# A Charged Strand in an Archaeal Nucleotidyltransferase Domain: Worked Substitutions in a Minibinder

An aspartate in the middle of a greasy strand is the most distinctive residue of this site. The target is a nucleotidyltransferase domain-containing protein from Archaea, and the binder is an 87-residue minibinder. Both the structures and the binding effects described here come from computation, not from measurement.

Target sequence: MLKKYLKGRVKALRERPKLIKSILDSIVDTFGDHVTVIVFGGRGCAEKLYSSEPRDLDLLVITDLDEHSLTEKIIKIKPRTLPLDLIVVNVKSFNRRDPLTEKMLSKSIVVYDGLKIFGGS

Starting binder sequence: SPEEIEVTIYVRLPPGTSYEEVKERAEEIKEKALEEVLRENPNVKEIEINVYVYSGSMIYYFDFFYEIEDGEVLTLLALFALRKYLQ

A model of the two together, with the target as the first chain:
């Protein structure tokens, strides 16, 4: 009952793939080698990364910049119509072997590895 | 009477709190804030609730956005009241 009346921004459904590409590109273009950008959760595979579903974008950003400042900058550039679940962590504090982190990232895509944490590219 | 309301909430949780627990806590905080906004703003059309959670070195941000149609404020408040009664 309550969920029927608590509608998110569903009106942007057909624009959602473009919005996701836009924010990922904007983060990479703006912060470059200061960030490693990871999509996890429901969009954490190639088939789902740019799909119309699920509604949310789950994003982990690892950075060598100040994590509070970076969080605010990302929120300012995100499209208003894209629900965003964002995690920001400084690279000095990131532990990829932590069991909770491993579970969270069990389904994920490294979109851009500017910090070269994952050895790719 | 405002038709667009934005609320920002900051929360600290213990280091090592799992993502699932952080998200659950953020949703609890959001529902409390949402009820307060609806009660205080009977003509509201758009509500955005920003929840920041700090857990050790992790910063989490959740964007909750709701479009409220005509007449839905009172219905939602009644549903919140019913849920509290049934606890």
């Amino acid at each position: 009952m309550l969920k029927k009346y608590l509608k998110g921004r569903v009106k942007a459904l057909r624009e959602r793939p473009k919005l996701i590409k836009s924010i990922l590109d904007s983060i990479v273009d703006t912060f470059g080698d200061h960030v490693t950008v990871i999509v996890f959760g429901g969009r954490g595979c190639a088939e789902k990364l740019y799909s119309s579903e699920p509604r949310d974008l789950d994003l982990l950003v690892i950075t060598d910049l100040d994590e509070h400042s970076l969080t605010e900058k990302i929120i300012k550039i995100k499209p208003r119509t894209l629900p965003l679940d964002l995690i920001v962590v400084n690279v000095k504090s990131f532990n990829r072997r932590d069991p909770l982190t491993e579970k969270m990232l069990s389904k994920s895509i490294v979109v851009y590895d500017g910090l070269k944490i994952f050895g790719g590219s | 009477s405002p038709e667009e309301i934005e609320v920002t909430i900051y929360v600290r949780l213990p280091p090592g709190t799992s993502y699932e627990e952080v998200k659950e806590r953020a949703e609890e905080i959001k529902e409390k804030a949402l009820e307060e906004v609806l009660r205080e703003n009977p003509n509201v059309k758009e509500i955005e609730i920003n929840v920041y959670v700090y857990s050790g070195s992790m910063i989490y941000y959740f964007d909750f956005f709701y479009e409220i149609e005509d007449g839905e404020v009172l219905t939602l408040l009644a549903l919140f009241a019913l849920r509290k009664y049934l606890q």

That aspartate is the target's Asp85, flanked by Leu84, Leu86, Ile87 and Val88. In the starting model, the binder's strand 3 pairs with this target strand through backbone hydrogen bonds, while binder Lys23, on helix 1, forms a salt bridge with Asp85. Binder Tyr19 rests against target Phe40, Ile87 and Met104. Helix 2 of the binder covers target Met1, Leu2, Tyr5 and Leu6.

Each variant below is compared with the parent sequence, the best design at that point. A variant that scores above the parent replaces it; any other is set aside.

## p.Glu27Asp + p.Phe64Asp + p.Ile68Leu

What happens when helix 1 gets a shorter acid at position 27, strand 3 swaps an aromatic ring for an acid at 64, and the loop after it exchanges one aliphatic residue for another at 68?

Prediction: the variant scores above the parent sequence, and all three substitutions are carried forward. None of the original side chains holds a lasting contact with the target. Afterwards, Asp27 forms a salt bridge with target Lys3, Asp64 forms one with target Arg55, and Leu68 makes only slight contact with target Arg9. The new acids probably help by meeting basic target residues, but the three changes came together, so none can be credited alone.

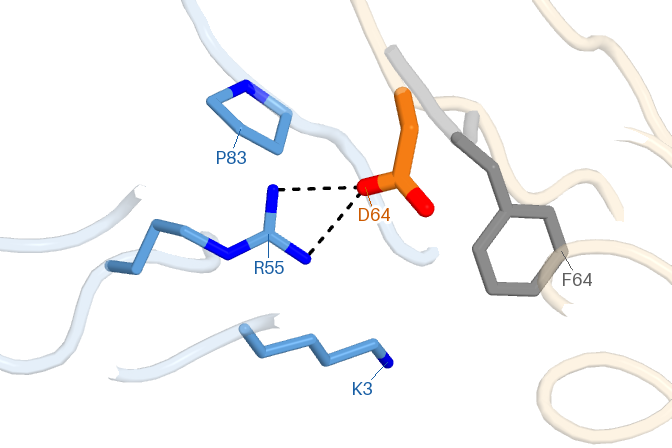
Close-up of p.Phe64Asp, with the old side chain in gray, the new one in orange, and target Lys3, Arg55 and Pro83 in blue. Here and below, any dashes link polar atoms that lie close in one sampled model; a bond that most other predictions lack is treated as absent in the text.

## p.Asp64Tyr

Position 64 on strand 3 now holds an aspartate. Can a tyrosine take its place?

Prediction: the substitution is strongly deleterious, and the parent sequence stays. The salt bridge between Asp64 and target Arg55 disappears, and Tyr64 finds no lasting partner. Nearby, binder Asp63 loses a hydrogen bond to the backbone of target Leu84, and binder Leu76 comes away from target Tyr5. A likely reason is that an uncharged ring cannot replace the acid's attraction to arginine.

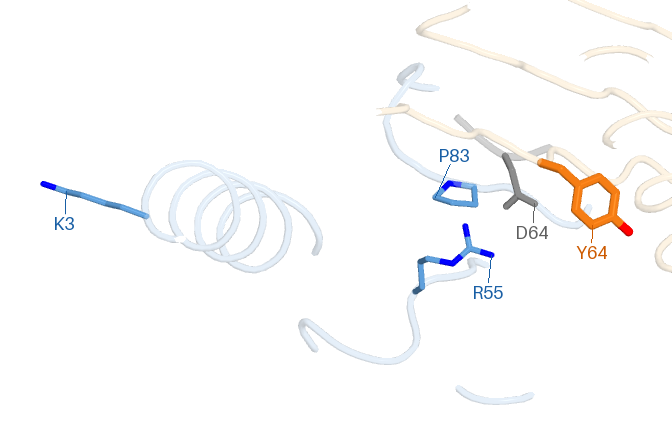
Close-up of p.Asp64Tyr, with target Lys3, Arg55 and Pro83.

## p.Glu72Asp

Glu72 lies on helix 2. Does shortening this acid by one carbon matter?

Prediction: the change is neutral, so the parent sequence is kept. Both side chains form a hydrogen bond with target Tyr5 and a salt bridge with target Arg9. The retained negative charge plausibly accounts for the tie.

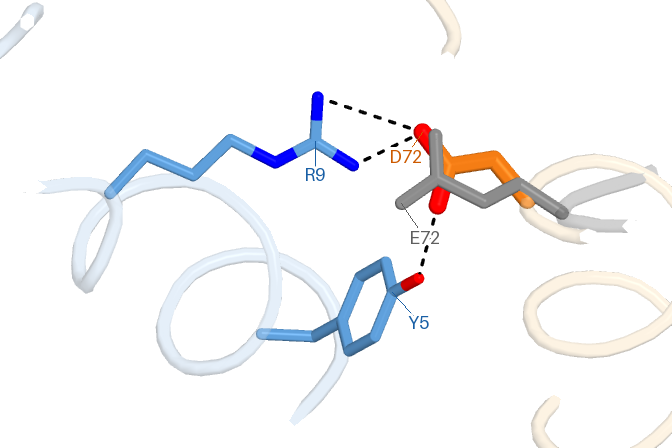
Close-up of p.Glu72Asp, with target Tyr5 and Arg9.

## p.Tyr54Phe + p.Asp63Asn + p.Phe80Leu

This variant removes a hydroxyl on strand 2, a charge on strand 3 and a ring on helix 2. How does the set fare?

Prediction: it is about as likely to bind as the parent sequence, by the model, and is not adopted. Position 54 only brushes target His68 either way. Asp63 has a salt bridge with target Lys78; Asn63 replaces it with a hydrogen bond and keeps the backbone pairing with target Leu84. Leu80 still covers target Leu2, as Phe80 does. The preserved contacts fit a neutral result, though the combination could hide small opposing effects.

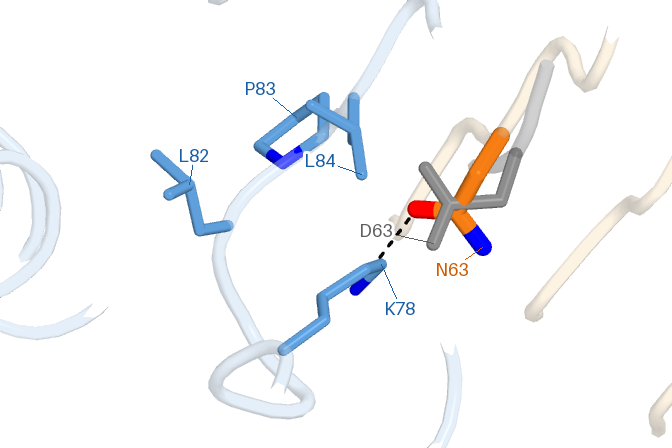
Close-up of p.Asp63Asn, with target Lys78, Leu82, Pro83 and Leu84.

## p.Lys23Ala + p.Leu34His + p.Phe65Asp

Here helix 1 loses a basic residue at 23 and gains a histidine at 34, while strand 3 trades a ring for an acid at 65. Does the complex hold?

Prediction: the set is expected to be a far weaker binder, and the parent sequence stays. In the parent, Lys23 forms salt bridges with target Asp56 and Asp85, Phe65 lies against target Arg80 and Thr81, and Leu34 has no lasting contact. The model cannot place the variant reliably, so its new contacts cannot be read. Losing the lysine's charge opposite two acids may contribute, but the three effects cannot be separated.

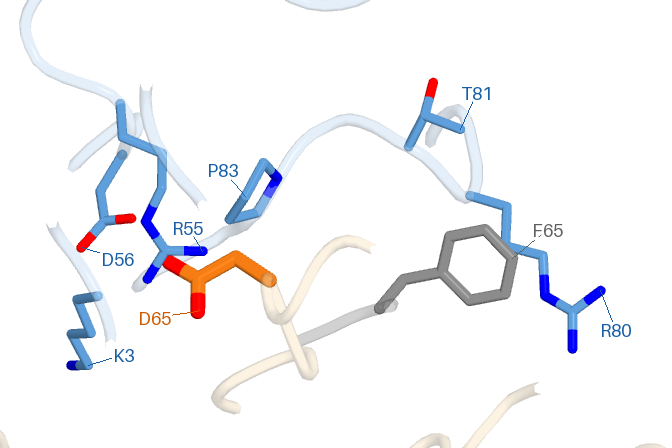
Close-up of p.Phe65Asp, with the variant laid onto the earlier design's pose and target Lys3, Arg55, Asp56, Arg80, Thr81 and Pro83 shown.

## p.Ser18Glu

Ser18 sits in the loop just before helix 1. Would a longer, charged side chain do better there?

Prediction: this substitution is predicted to destabilize the complex, and it is dropped. Yet Glu18 keeps the contact with target Leu100 and adds a salt bridge with target Lys103. Lys23 also gains a salt bridge with target Asp58, and Asp27 one with target Lys7. Against these, binder Tyr19 loses its contact with target Met104. The contacts do not clearly explain the result; they do show that extra salt bridges need not bring a better score.

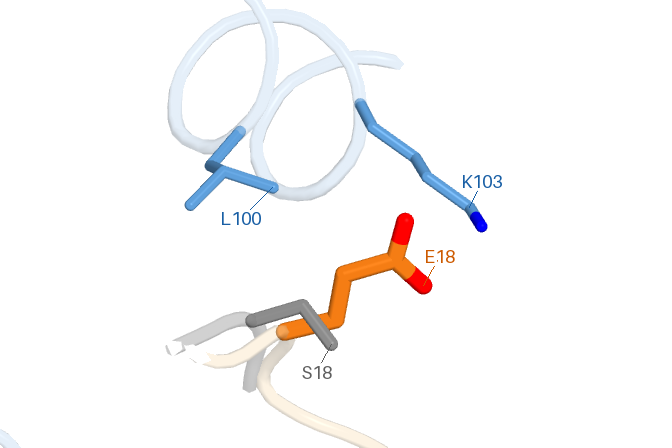
Close-up of p.Ser18Glu, with target Leu100 and Lys103.

## p.Glu69Gly

Glu69 occupies the loop between strand 3 and helix 2. What if its side chain is removed altogether?

Prediction: the model sees no real difference, and the parent sequence is retained. Glu69 makes only slight contact with target Arg9, and Gly69 makes none that lasts. With so little to lose, a neutral outcome is unsurprising.

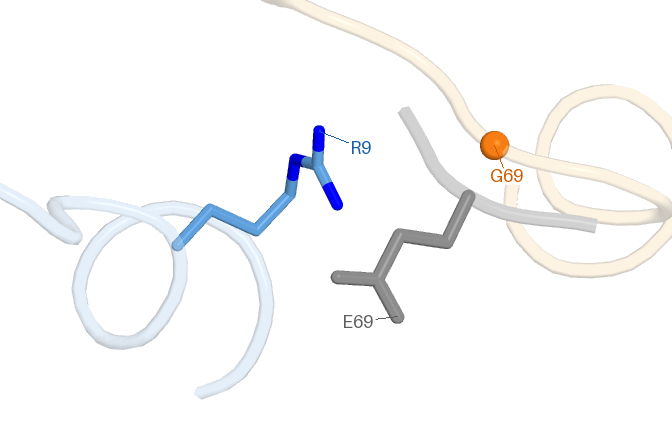
Close-up of p.Glu69Gly, with target Arg9.

## p.Glu46Gln + p.Asp64Glu + p.Leu76Lys

One charge goes from strand 2, an acid lengthens on strand 3, and a greasy residue on helix 2 becomes basic. What is the net effect?

Prediction: the variant scores level with the parent sequence and does not replace it. Gln46 loses the salt bridge with target Arg80, keeping only a light touch. Glu64 preserves the salt bridge with target Arg55. Lys76 gives up the contacts Leu76 has with target Tyr5 and Leu6, and binder Tyr66 also leaves Leu6. The kept charge at 64 may help hold the score, but compensation among the three cannot be excluded.

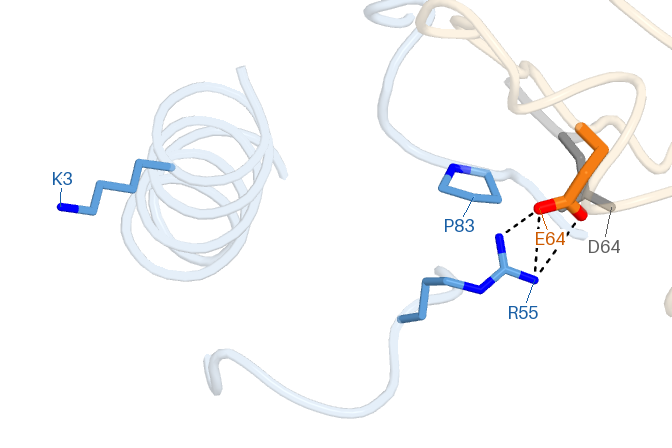
Close-up of p.Asp64Glu, with target Lys3, Arg55 and Pro83.

## p.Glu48Asp

Glu48 is on strand 2. Is the shorter acid equivalent here?

Prediction: yes, the two are nearly indistinguishable, and the parent sequence remains. Glutamate and aspartate each form a salt bridge with target Arg80. Since the charge is the same, it seems to matter more than the small loss of length.

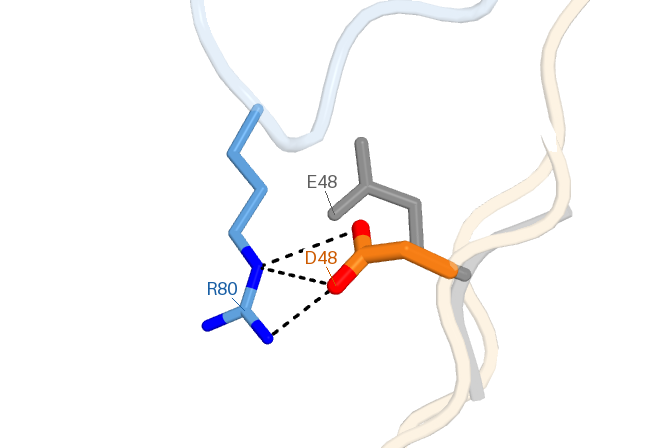
Close-up of p.Glu48Asp, with target Arg80.

## p.Phe62Leu

Phe62 sits on strand 3. Does the position need an aromatic ring?

Prediction: apparently not, as this variant is neutral; the parent sequence is left as it was. Phe62 and Leu62 both lie against target Asp85. The smaller nonpolar side chain keeps the contact, which probably explains the unchanged score.

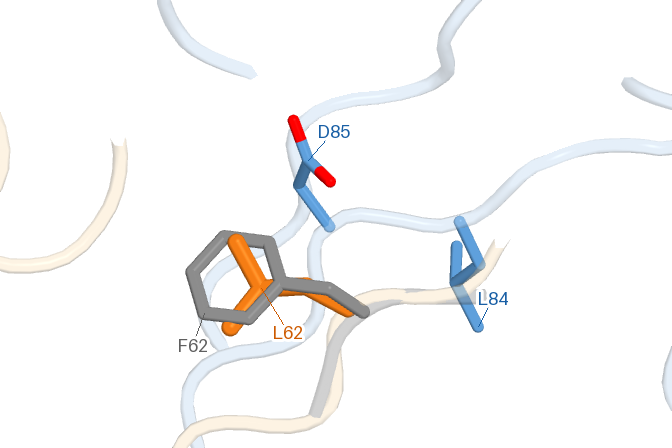
Close-up of p.Phe62Leu, with target Leu84 and Asp85.

## p.Ser57Pro

Ser57 lies in the loop leading into strand 3. How does proline compare?

Prediction: proline here is predicted to be beneficial, and it is carried forward, joining Asp27, Asp64 and Leu68 in a new parent sequence. Ser57 lightly touches target Val88, Val89 and Ser93, whereas Pro57 settles more firmly against Ser93. Proline's larger nonpolar surface may help, although so modest a shift in contacts does not fully explain the gain.

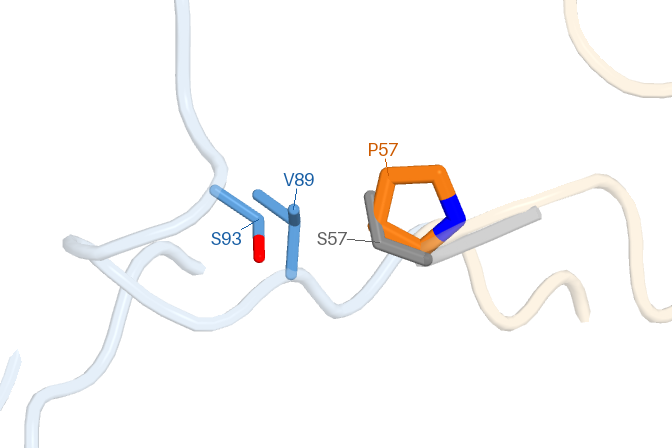
Close-up of p.Ser57Pro, with target Val89 and Ser93.

## p.Ile59Pro

Two residues further along, Ile59 is within strand 3 itself. Does proline suit this position too?

Prediction: the variant is much less likely to bind, by the model, and the parent sequence stands. Ile59 rests against target Glu67, His68 and Thr71, and its backbone is hydrogen-bonded to that of target Val88. With proline, the model finds no dependable arrangement of the complex. Proline is poorly suited to backbone pairing within a strand, which is the likely cause.

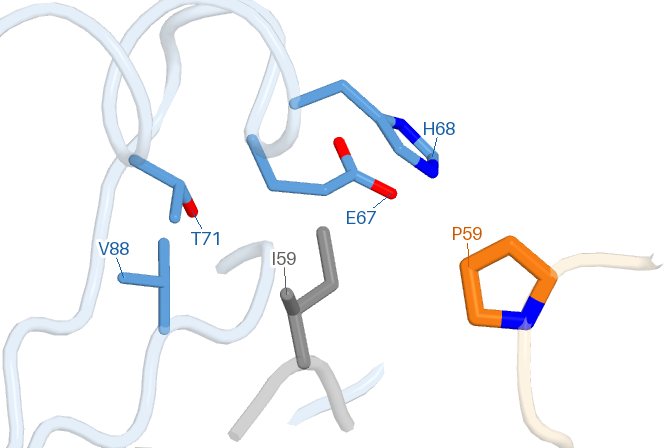
Close-up of p.Ile59Pro, with the variant laid onto the earlier design's pose and target Glu67, His68, Thr71 and Val88 shown.

## p.Glu28Arg + p.Asn41Tyr + p.Tyr54Phe

This set reverses a charge on helix 1, adds a ring in a loop and removes a hydroxyl on strand 2. Does it shift the balance?

Prediction: the combined effect is neutral, so none of the three is kept. Positions 28 and 41 have no lasting target contact before or after, and Phe54 grazes target His68 much as Tyr54 does. Changes this far from firm contacts would be expected to matter little.

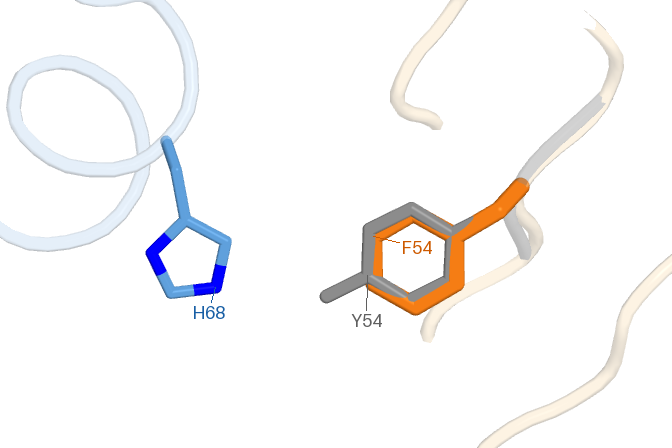
Close-up of p.Tyr54Phe, with target His68.

## p.Met58Ile

Met58 is near the start of strand 3. Can a branched aliphatic residue stand in for it?

Prediction: it is expected to bind about as well as the parent sequence, which is kept. Met58 rests against target Ile87 and Val89; Ile58 touches both more lightly and also reaches Val88. Both side chains are nonpolar, which suits these greasy neighbors.

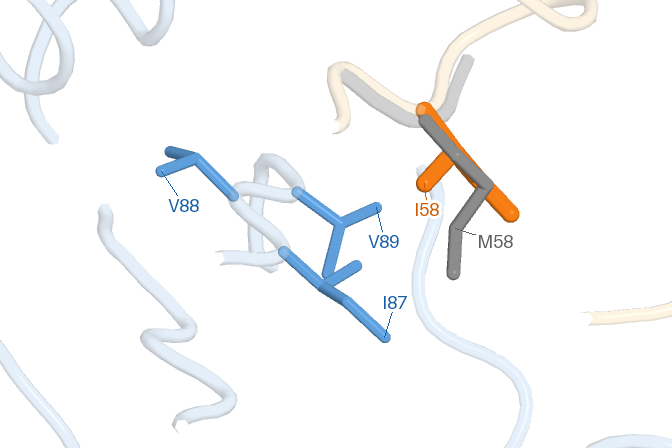
Close-up of p.Met58Ile, with target Ile87, Val88 and Val89.

## p.Tyr54Thr

Position 54, on strand 2, is now changed alone. Does it need a ring at all?

Prediction: neither gain nor loss of note, and the parent sequence is unchanged. Tyr54 has only a faint contact with target His68, and Thr54 has no lasting one. The ring seems to contribute little here.

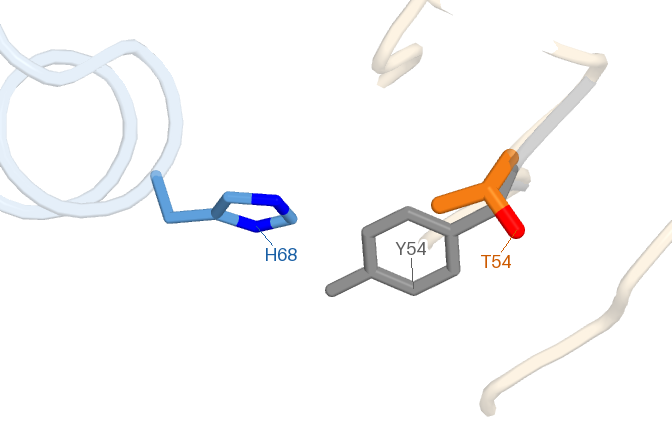
Close-up of p.Tyr54Thr, with target His68.

## p.Tyr61Ile

Tyr61 is in the middle of strand 3. What follows when isoleucine replaces it?

Prediction: the model scores the two alike, and isoleucine is not adopted. Both residues lie against target Ile75 and Leu86 and keep the backbone pairing with Leu86; Ile61 adds target Thr71. Elsewhere, Tyr19 loses a hydrogen bond to target Asp85, while Asp63 gains contact with target Lys78. Continued nonpolar contact plausibly offsets the loss of the ring.

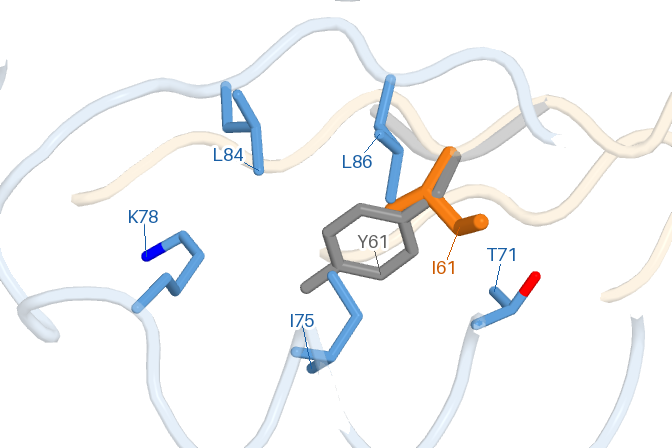
Close-up of p.Tyr61Ile, with target Thr71, Ile75, Lys78, Leu84 and Leu86.

## p.Leu76Ala

Leu76 is on helix 2. How much does its bulk matter?

Prediction: very little, since the variant is neutral and the parent sequence holds. Leu76 rests against target Tyr5, while Ala76 only skims target Leu2 and Leu6. The remaining contacts may be enough to carry this region.

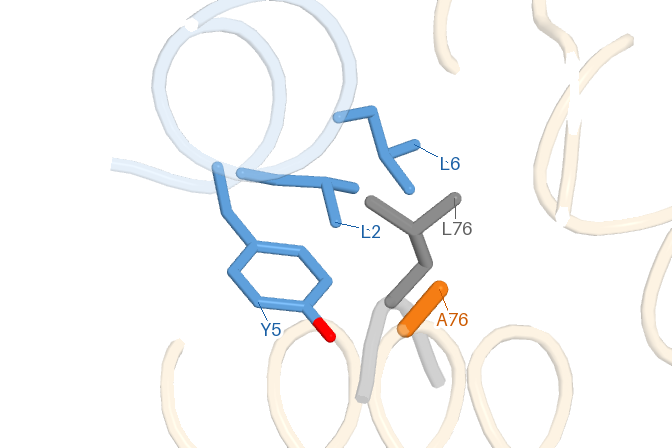
Close-up of p.Leu76Ala, with target Leu2, Tyr5 and Leu6.

## The final design

The best design is the starting sequence with p.Glu27Asp + p.Ser57Pro + p.Phe64Asp + p.Ile68Leu. It is predicted to be a stronger binder than the starting design.

Final binder sequence: SPEEIEVTIYVRLPPGTSYEEVKERADEIKEKALEEVLRENPNVKEIEINVYVYSGPMIYYFDDFYELEDGEVLTLLALFALRKYLQ

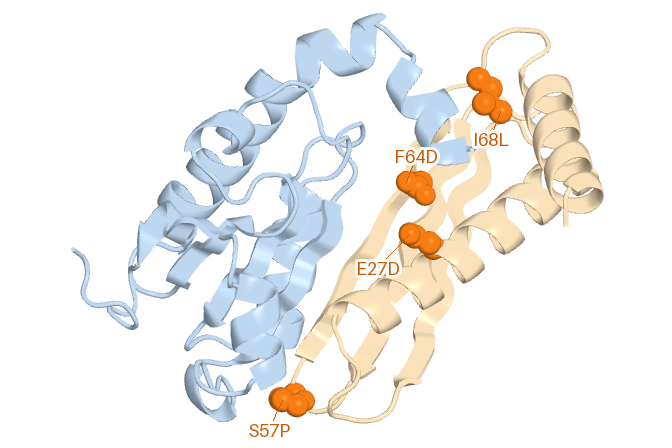
The whole final complex, with the target in pale blue, the binder in pale orange, and side chains that differ from the start as orange spheres.

## What this target wants from a binder

The predictions favor a binder whose strand 3 pairs with the target strand from Leu84 to Val88. Within it, position 59 should avoid proline. Positions 58, 61 and 62 accept different nonpolar or aromatic side chains, provided they still cover the target's greasy surface. In the loop before the strand, proline at 57 is favored.

Charge should be matched to location. Position 64 wants an acid facing target Arg55: aspartate serves, glutamate appears tolerated within a set, and tyrosine is strongly disfavored. Acids at 48 and 72 suit target Arg80 and Arg9, and either length works. Lys23 faces target Asp56 and Asp85, so keeping it is prudent, though its loss was tested only alongside two other changes.

At 18, serine is preferred to glutamate despite the latter's added salt bridge. Positions 54, 69 and 76 tolerate trimming and are reasonable places to vary for other purposes. Tyr19 and Leu79 make broad nonpolar contacts in the final model, but neither was varied, so their importance remains an inference.